Interviewer: What is the target?

Designer: A bacterial transcriptional regulator, or possibly one domain of it.

Interviewer: And the site?

Designer: A largely helical surface mixing hydrophobic and charged side chains. Every structure and outcome here comes from computation, not measurement.

Interviewer: The target sequence is MALTSDFKKTIRDRAQNDKSFRQALLIEAVSELLADNLDVAKSLLRDYINATIAFEPLAKKIHKNSKSLQRMFSKSGNPTAESLFSVISVLQEAEGIKLTVSVAH

The starting binder, a nanobody numbered sequentially along its chain, is QVQLQESGGGLVQAGGSLRLSCAASGNTSYLLEMGWYRQAPGKERELVAGILRLGVADYADSVKGRFTISRDNAKNTVYLQMNSLKPEDTAVYYCAVWRFERGRSDEFYYYWGQGTQVTVSS

In silico complex, binder last:
Amino acid sequence: MALTSDFKKTIRDRAQNDKSFRQALLIEAVSELLADNLDVAKSLLRDYINATIAFEPLAKKIHKNSKSLQRMFSKSGNPTAESLFSVISVLQEAEGIKLTVSVAH
Amino acid sequence: QVQLQESGGGLVQAGGSLRLSCAASGNTSYLLEMGWYRQAPGKERELVAGILRLGVADYADSVKGRFTISRDNAKNTVYLQMNSLKPEDTAVYYCAVWRFERGRSDEFYYYWGQGTQVTVSS
Repeated sequence: MALTSDFKKTIRDRAQNDKSFRQALLIEAVSELLADNLDVAKSLLRDYINATIAFEPLAKKIHKNSKSLQRMFSKSGNPTAESLFSVISVLQEAEGIKLTVSVAH
Repeated sequence: QVQLQESGGGLVQAGGSLRLSCAASGNTSYLLEMGWYRQAPGKERELVAGILRLGVADYADSVKGRFTISRDNAKNTVYLQMNSLKPEDTAVYYCAVWRFERGRSDEFYYYWGQGTQVTVSS
């Protein structure tokens, strides 16, 4: 019994075929940014981007070099707040949603 | 690294109910999705239901309205309540978790349980 699998293919298939699932991934990524878990958030955003818009078109929309953007979101990358929020803004627009925040007590 | 302990499978008559549980233990530092897949003889493994950390659930069309997935994040446990069971639901049910490998690859990987047999007789 395999204990791991290639989750990249699974994410791509599900995100392409399930709008609710990919919206939830974006929500999870933003939630992790708010929780100061940048490493988790970067991983979720990489997976989301690769399954949807892809890095090259995304980079064009935010006026950045595609390889620089990919490096920024890599394991060792440390994106600026400007870059993070520019990416999130484009992803929200592409998904047709508007993320909001609420307070949990 | 992460261990998945499934329980709740068995033999049940059509129309009956079963509740599957899967507890994750060991290195459980971040489990994004917990869920259930199934594989009937001669068929490919298919998603039954998955639930994300924030509670968003996803179901196969064939089980919507009959199955309910839930999770307890404090216990790292996922549950599948299966109602109105049909012979077509007979399969081995596998628990799966999508776990973040922090500090190594910084990627998510699926981990699978050993499976539990669910048999629905007419």

What does Arg104 to His do in the binder's CDR3 loop?

Designer: It is expected to make little difference. Either side chain only grazes the target's Lys75, so there is little to lose. The starting design remains the running best.

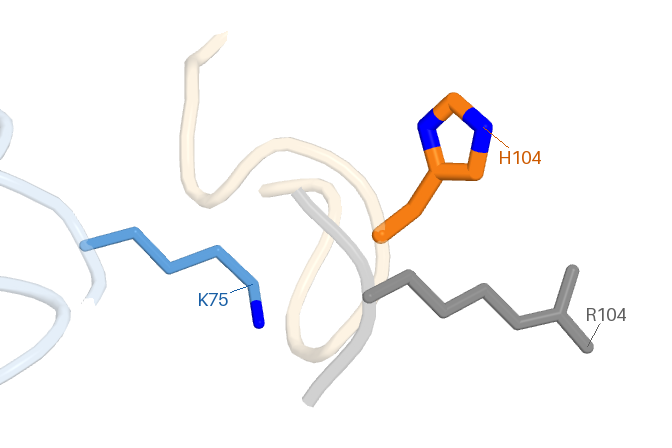
Arg104 to His beside the target's Lys75, with the old side chain gray, the new one orange and target residues blue. These views use one predicted model apiece and draw its polar contacts as dashes; the description keeps to bonds found in a majority of the models.

Interviewer: What about Tyr30 to Val in CDR1, with Phe100 to Trp and Tyr109 to Met in CDR3?

Designer: That mutant is expected to hurt. Val30 keeps the target's Val40 but lacks tyrosine's hydrogen bond to its Glu32. Trp100 retains the old contacts, and Met109 settles against the target's Thr4. Meanwhile the binder's Asp106 and Glu107 let go of the target's Arg46. No single mutation can be blamed.

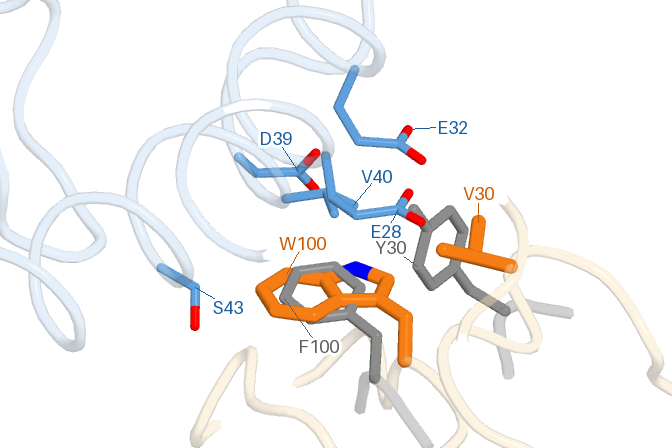
Phe100 to Trp and Tyr30 to Val, with the target's Glu32, Asp39, Val40 and Ser43.

Interviewer: And Glu33 to Asp in CDR1?

Designer: I expect it to hurt badly. Glu33 forms a salt bridge with the target's Arg14, and the mutant yields no reliable model of the complex. Aspartate has the same charge but is one carbon shorter, so reach probably matters.

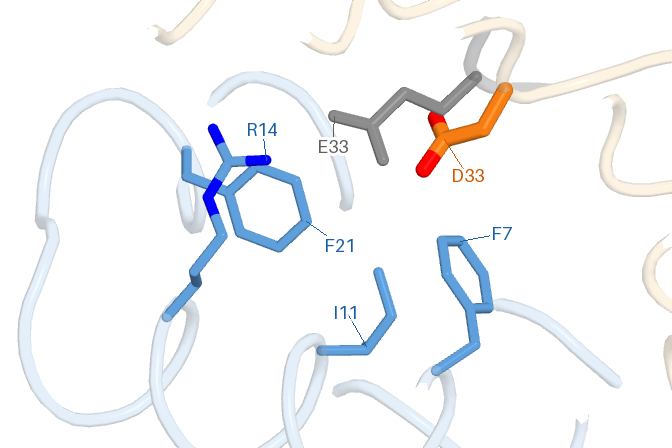
Glu33 to Asp near the target's Phe7, Ile11, Arg14 and Phe21.

Interviewer: Next is Leu54 to Trp in CDR2, with Arg102 to Phe and Tyr110 to Gly in CDR3.

Designer: Together they are expected to hurt. Trp54 gains a hydrogen bond to the target's Glu32 but leaves its Ile27. Phe102 trades a salt bridge with the target's Asp39 for contact with its Val40. Gly110 has no ring to cover the target's Phe7 and no hydroxyl for its Arg14.

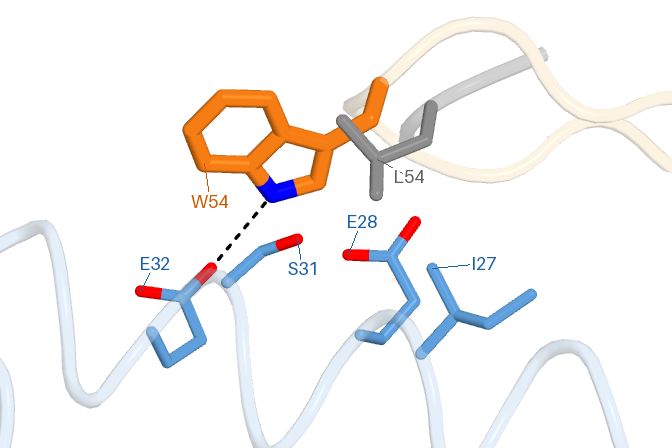
Leu54 to Trp with the target's Ile27, Glu28, Ser31 and Glu32.

Interviewer: How about Leu54 to Arg, Arg102 to Asp and, also in CDR3, Phe108 to Val?

Designer: This is expected to hurt severely, and no dependable binding arrangement emerges. Possibly Arg54 suits the target's Ile27 poorly, Asp102 repels its Asp39, or Val108 is too small to cover its Val40, Ser43 and Leu44.

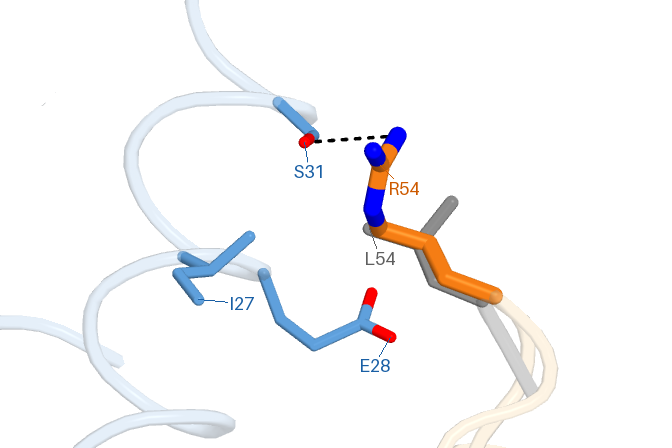
Leu54 to Arg beside the target's Ile27, Glu28 and Ser31.

Interviewer: What happens with Asp58 to Ser in CDR2?

Designer: It is expected to help. Asp58 pairs with the target's Arg14 but also lies near its negative Asp18. Serine offers Arg14 a hydrogen bond without that charge, and the binder's framework Leu47 now rests on Arg14 too. Relieving repulsion plausibly outweighs the lost salt bridge. This becomes the running best.

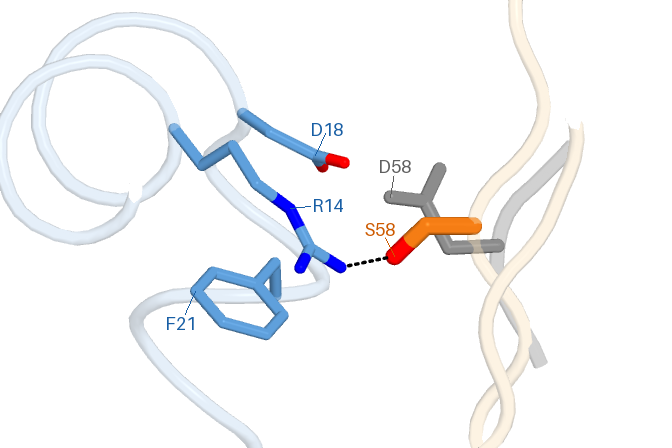
Asp58 to Ser with the target's Arg14, Asp18 and Phe21.

Interviewer: With Ser58 in place, what about Phe100 to Val?

Designer: Expect it to hurt a great deal. The ring lies across the target's Asp39, Val40 and Ser43, whereas valine reaches only Val40. The binder's Asp106 also loses its backbone hydrogen bond to the target's Ser43, suggesting the ring helps seat CDR3.

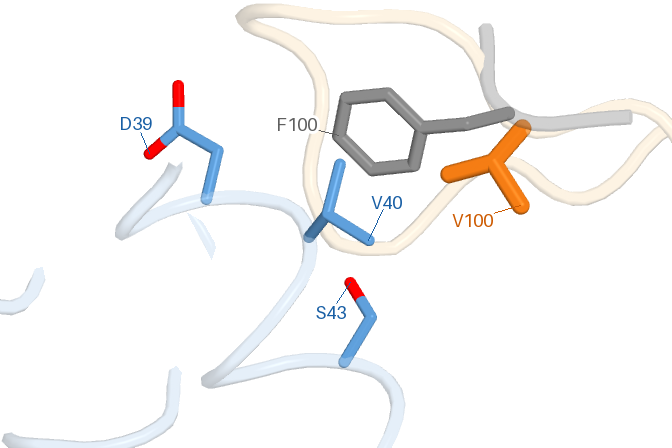
Phe100 to Val against the target's Asp39, Val40 and Ser43.

Interviewer: And Phe100 to Pro, Arg102 to Leu and Phe108 to Leu together?

Designer: They are expected to hurt heavily. Pro100 keeps only the target's Val40, Leu102 touches its Asp39 but cannot pair with the charge, and Leu108 makes no lasting contact. The binder's Asp106 loses its backbone bonds too, so the loop's grip seems broadly loosened.

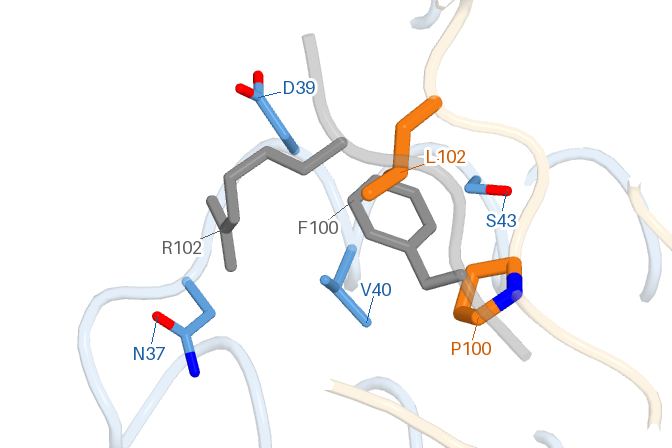
Phe100 to Pro and Arg102 to Leu near the target's Asn37, Asp39, Val40 and Ser43.

Interviewer: Now Ser29 to Asp in CDR1, Arg53 to Lys in CDR2 and Arg104 to Gly in CDR3?

Designer: This combination is expected to help. Position 29 stays off the target. Lys53 keeps the salt bridge to the target's Glu32 and the backbone bond to its Glu28, though not arginine's salt bridge to Glu28. Gly104 gains a backbone hydrogen bond to the target's Lys75, perhaps through added flexibility, and the binder's Leu52 gains contact with the target's Glu28. The credit can't be divided, and all three mutations enter the running best.

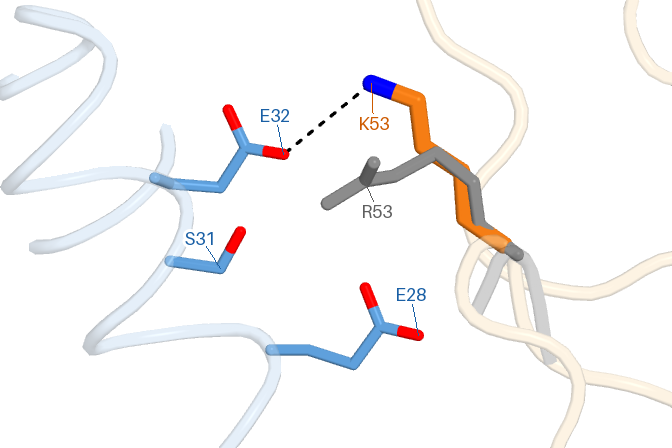
Arg53 to Lys with the target's Glu28, Ser31 and Glu32.

Interviewer: From there, what about Tyr30 to Val, Gly104 to His and, in CDR2, Leu52 to Phe?

Designer: That is expected to hurt. Val30 again loses the target's Glu32. Yet Phe52 touches the target's Phe21, Ala24, Leu25 and Glu28 just as leucine does, and His104 keeps the bond to its Lys75, so that bond doesn't require glycine. The contacts leave the cause unclear.

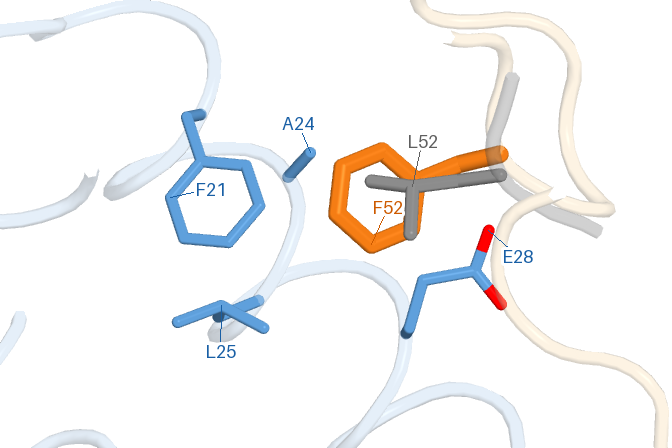
Leu52 to Phe with the target's Phe21, Ala24, Leu25 and Glu28.

Interviewer: Take Leu52 to Ile, with Ser105 to Thr and Tyr109 to Phe in CDR3.

Designer: The mutant is expected to hurt. Ile52 holds the target's Phe21 and Ala24 but loses its Leu25 and Glu28. The binder's Lys53 and Leu54 also lose their backbone bonds to that glutamate. Thr105 and Phe109 merely brush the target.

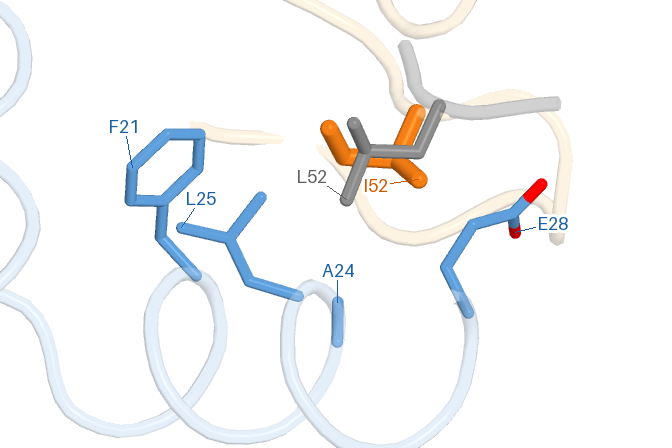
Leu52 to Ile near the target's Phe21, Ala24, Leu25 and Glu28.

Interviewer: What of Tyr30 to Ser, Lys53 to Ser and, in CDR3, Glu101 to Asp?

Designer: I expect no real change, and the running best stands. Ser30 and Ser53 both give up the target's Glu32, but Ser53 keeps the backbone bond to its Glu28 and adds another hydrogen bond there. Position 101 stays out of contact. The Glu32 interactions therefore look dispensable, at least in this combination.

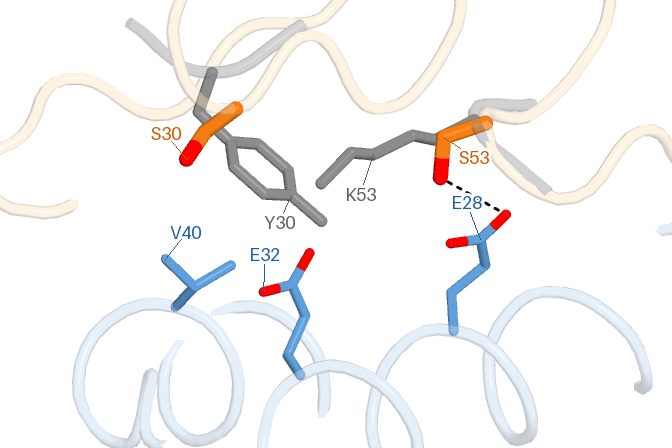
Tyr30 to Ser and Lys53 to Ser with the target's Glu28, Glu32 and Val40.

Interviewer: Within CDR3, how do Phe100 to Leu, Gly103 to Met and Glu107 to Gln fare?

Designer: They are expected to hurt considerably. Leu100 shifts from the target's Asp39 toward its Leu44, and the binder's Phe108 loses the target's Val40. Neutral Gln107 forfeits salt bridges to the target's Lys8 and Arg46. Escaping the target's negative Asp47 and laying Met103 against its Lys75 apparently don't compensate.

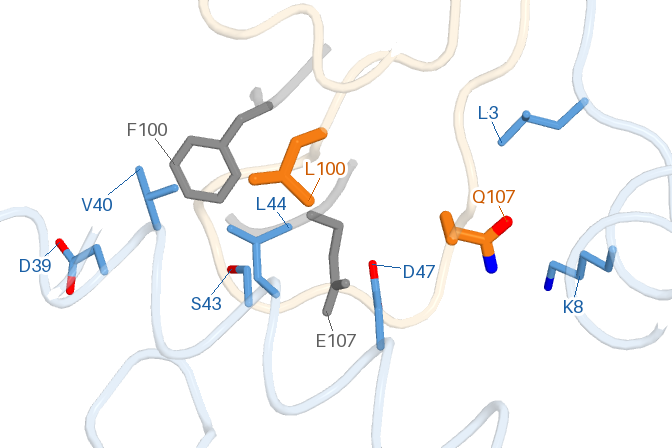
Phe100 to Leu and Glu107 to Gln with the target's Lys8, Asp39, Val40, Ser43, Leu44 and Asp47.

Interviewer: And Leu52 to Arg, Phe100 to Trp and, in CDR3, Tyr111 to Leu?

Designer: That set is expected to hurt sharply. Arg52 gains a salt bridge with the target's Glu28 but abandons its hydrophobic Phe21, Ala24 and Leu25, probably a poor exchange. Trp100 stays on the same patch, now hydrogen bonding to the target's Ser43, while Leu111 loses only a glancing touch.

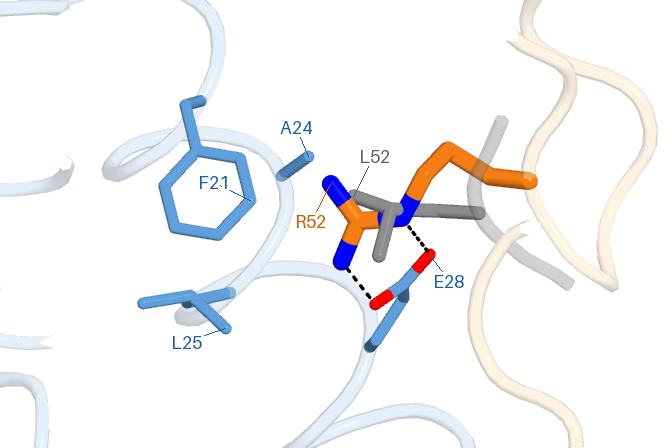
Leu52 to Arg with the target's Phe21, Ala24, Leu25 and Glu28.

Interviewer: What does Leu52 to Ile do alone?

Designer: By itself it is expected to hurt greatly. Contact with the target's Leu25 and Glu28 goes again, as do the neighboring backbone bonds to Glu28. Isoleucine branches closer to the backbone than leucine, which may unseat CDR2. The contacts don't explain why the earlier mutant containing it suffers less.

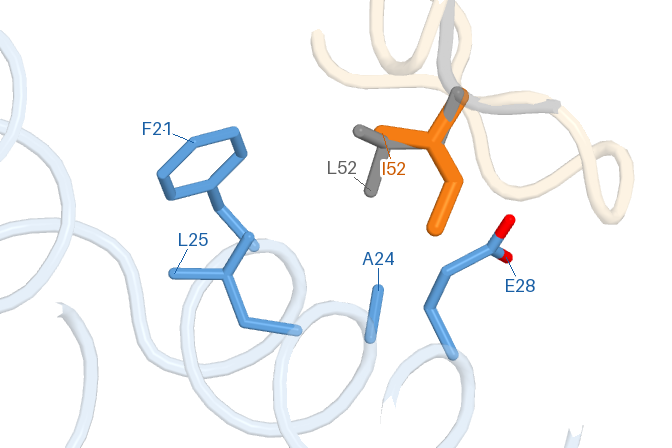
Leu52 to Ile alone, beside the target's Phe21, Ala24, Leu25 and Glu28.

Interviewer: And the same swap nearby, Leu54 to Ile?

Designer: It is expected to hurt. Ile54 keeps leucine's contacts with the target's Ile27 and Glu28 and adds its Ala24, but the binder's Leu52 slips off the target's Leu25. The altered branching may disturb its neighbor's fit.

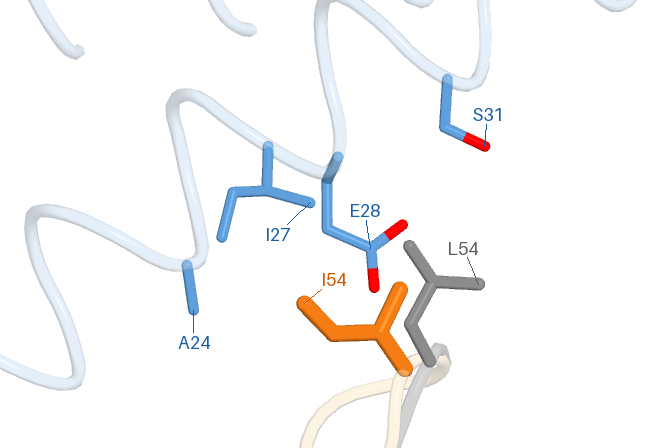
Leu54 to Ile with the target's Ala24, Ile27, Glu28 and Ser31.

Interviewer: How about Ser58 to Tyr, Arg102 to Gly and Phe108 to Leu?

Designer: Those are expected to hurt substantially. Ser58 only skims the target in the running best, and tyrosine does reach the target's Phe21. However, Gly102 loses the salt bridge to the target's Asp39, and Leu108 leaves its Val40 and Leu44. Those CDR3 losses are plausible causes, though neither is isolated.

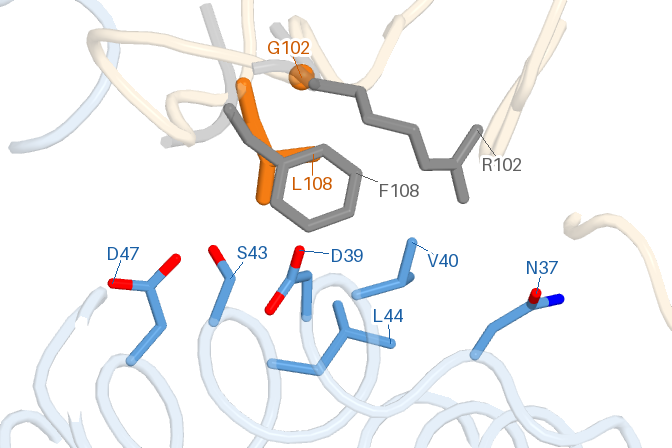
Phe108 to Leu and Arg102 to Gly near the target's Asp39, Val40, Ser43 and Leu44.

Interviewer: What about Tyr30 to Glu, Leu52 to Asn and, in CDR3, Asp106 to Asn?

Designer: I expect them to hurt badly. Glu30 loses the target's Glu32, and polar Asn52 largely withdraws from leucine's hydrophobic patch, with CDR2's backbone bonds to the target's Glu28 going too. Asn106 removes a like charge near the target's Asp39 but loses the backbone bond to its Arg46.

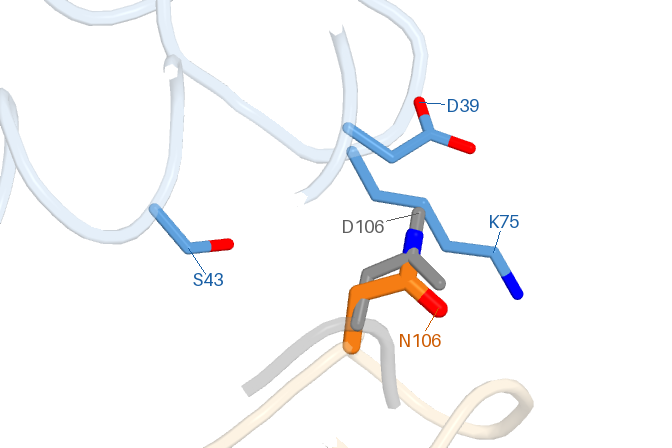
Asp106 to Asn with the target's Asp39, Ser43 and Lys75.

Interviewer: And Tyr110 to Phe?

Designer: It is expected to neither help nor hurt, so the running best stays. Phe110 loses the hydrogen bond to the target's Arg14 and contact with its Ile11, but remains on its Phe7 and picks up its Asp6 and Thr10. The hydroxyl seems optional.

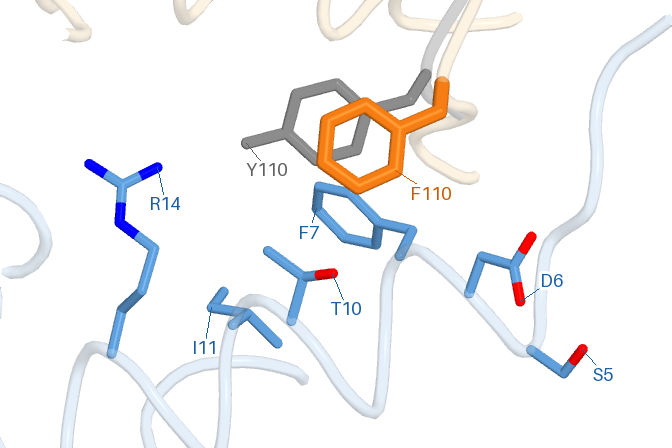
Tyr110 to Phe with the target's Asp6, Phe7, Thr10, Ile11 and Arg14.

Interviewer: Which design comes out best overall?

Designer: The one carrying Ser29 to Asp, Arg53 to Lys, Asp58 to Ser and Arg104 to Gly. It is predicted to be far better than the start, with a confidently modelled interface.

Its sequence is QVQLQESGGGLVQAGGSLRLSCAASGNTDYLLEMGWYRQAPGKERELVAGILKLGVASYADSVKGRFTISRDNAKNTVYLQMNSLKPEDTAVYYCAVWRFERGGSDEFYYYWGQGTQVTVSS

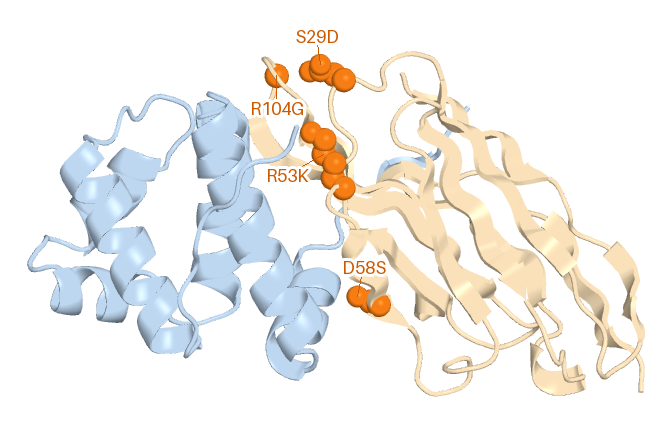
The whole final complex, target pale blue and binder pale orange, with side chains that differ from the start as orange spheres.

Interviewer: So what does this target want from a binder?

Designer: The predictions favor leucines at binder positions 52 and 54, covering the target's helix from Phe21 to Glu28, with CDR2's backbone bonded to Glu28. They favor phenylalanine at binder position 100 over the target's Asp39, Val40 and Ser43, and glutamate at 33 to reach its Arg14. Near the target's Asp18, neutral serine at binder position 58 is preferred to aspartate.

The binder's Phe108, Arg102 and Glu107 also look worth keeping, for hydrophobic cover and charge pairing, though they change only alongside other mutations. Binder positions 53 and 104 allow some variety, and 110 accepts tyrosine or phenylalanine.

The predictions argue against shortening the binder's Glu33, shrinking its interface phenylalanines, or replacing its Leu52 with something polar or charged. Even isoleucine is disfavored at 52 and 54, so shape appears to matter as much as chemical class.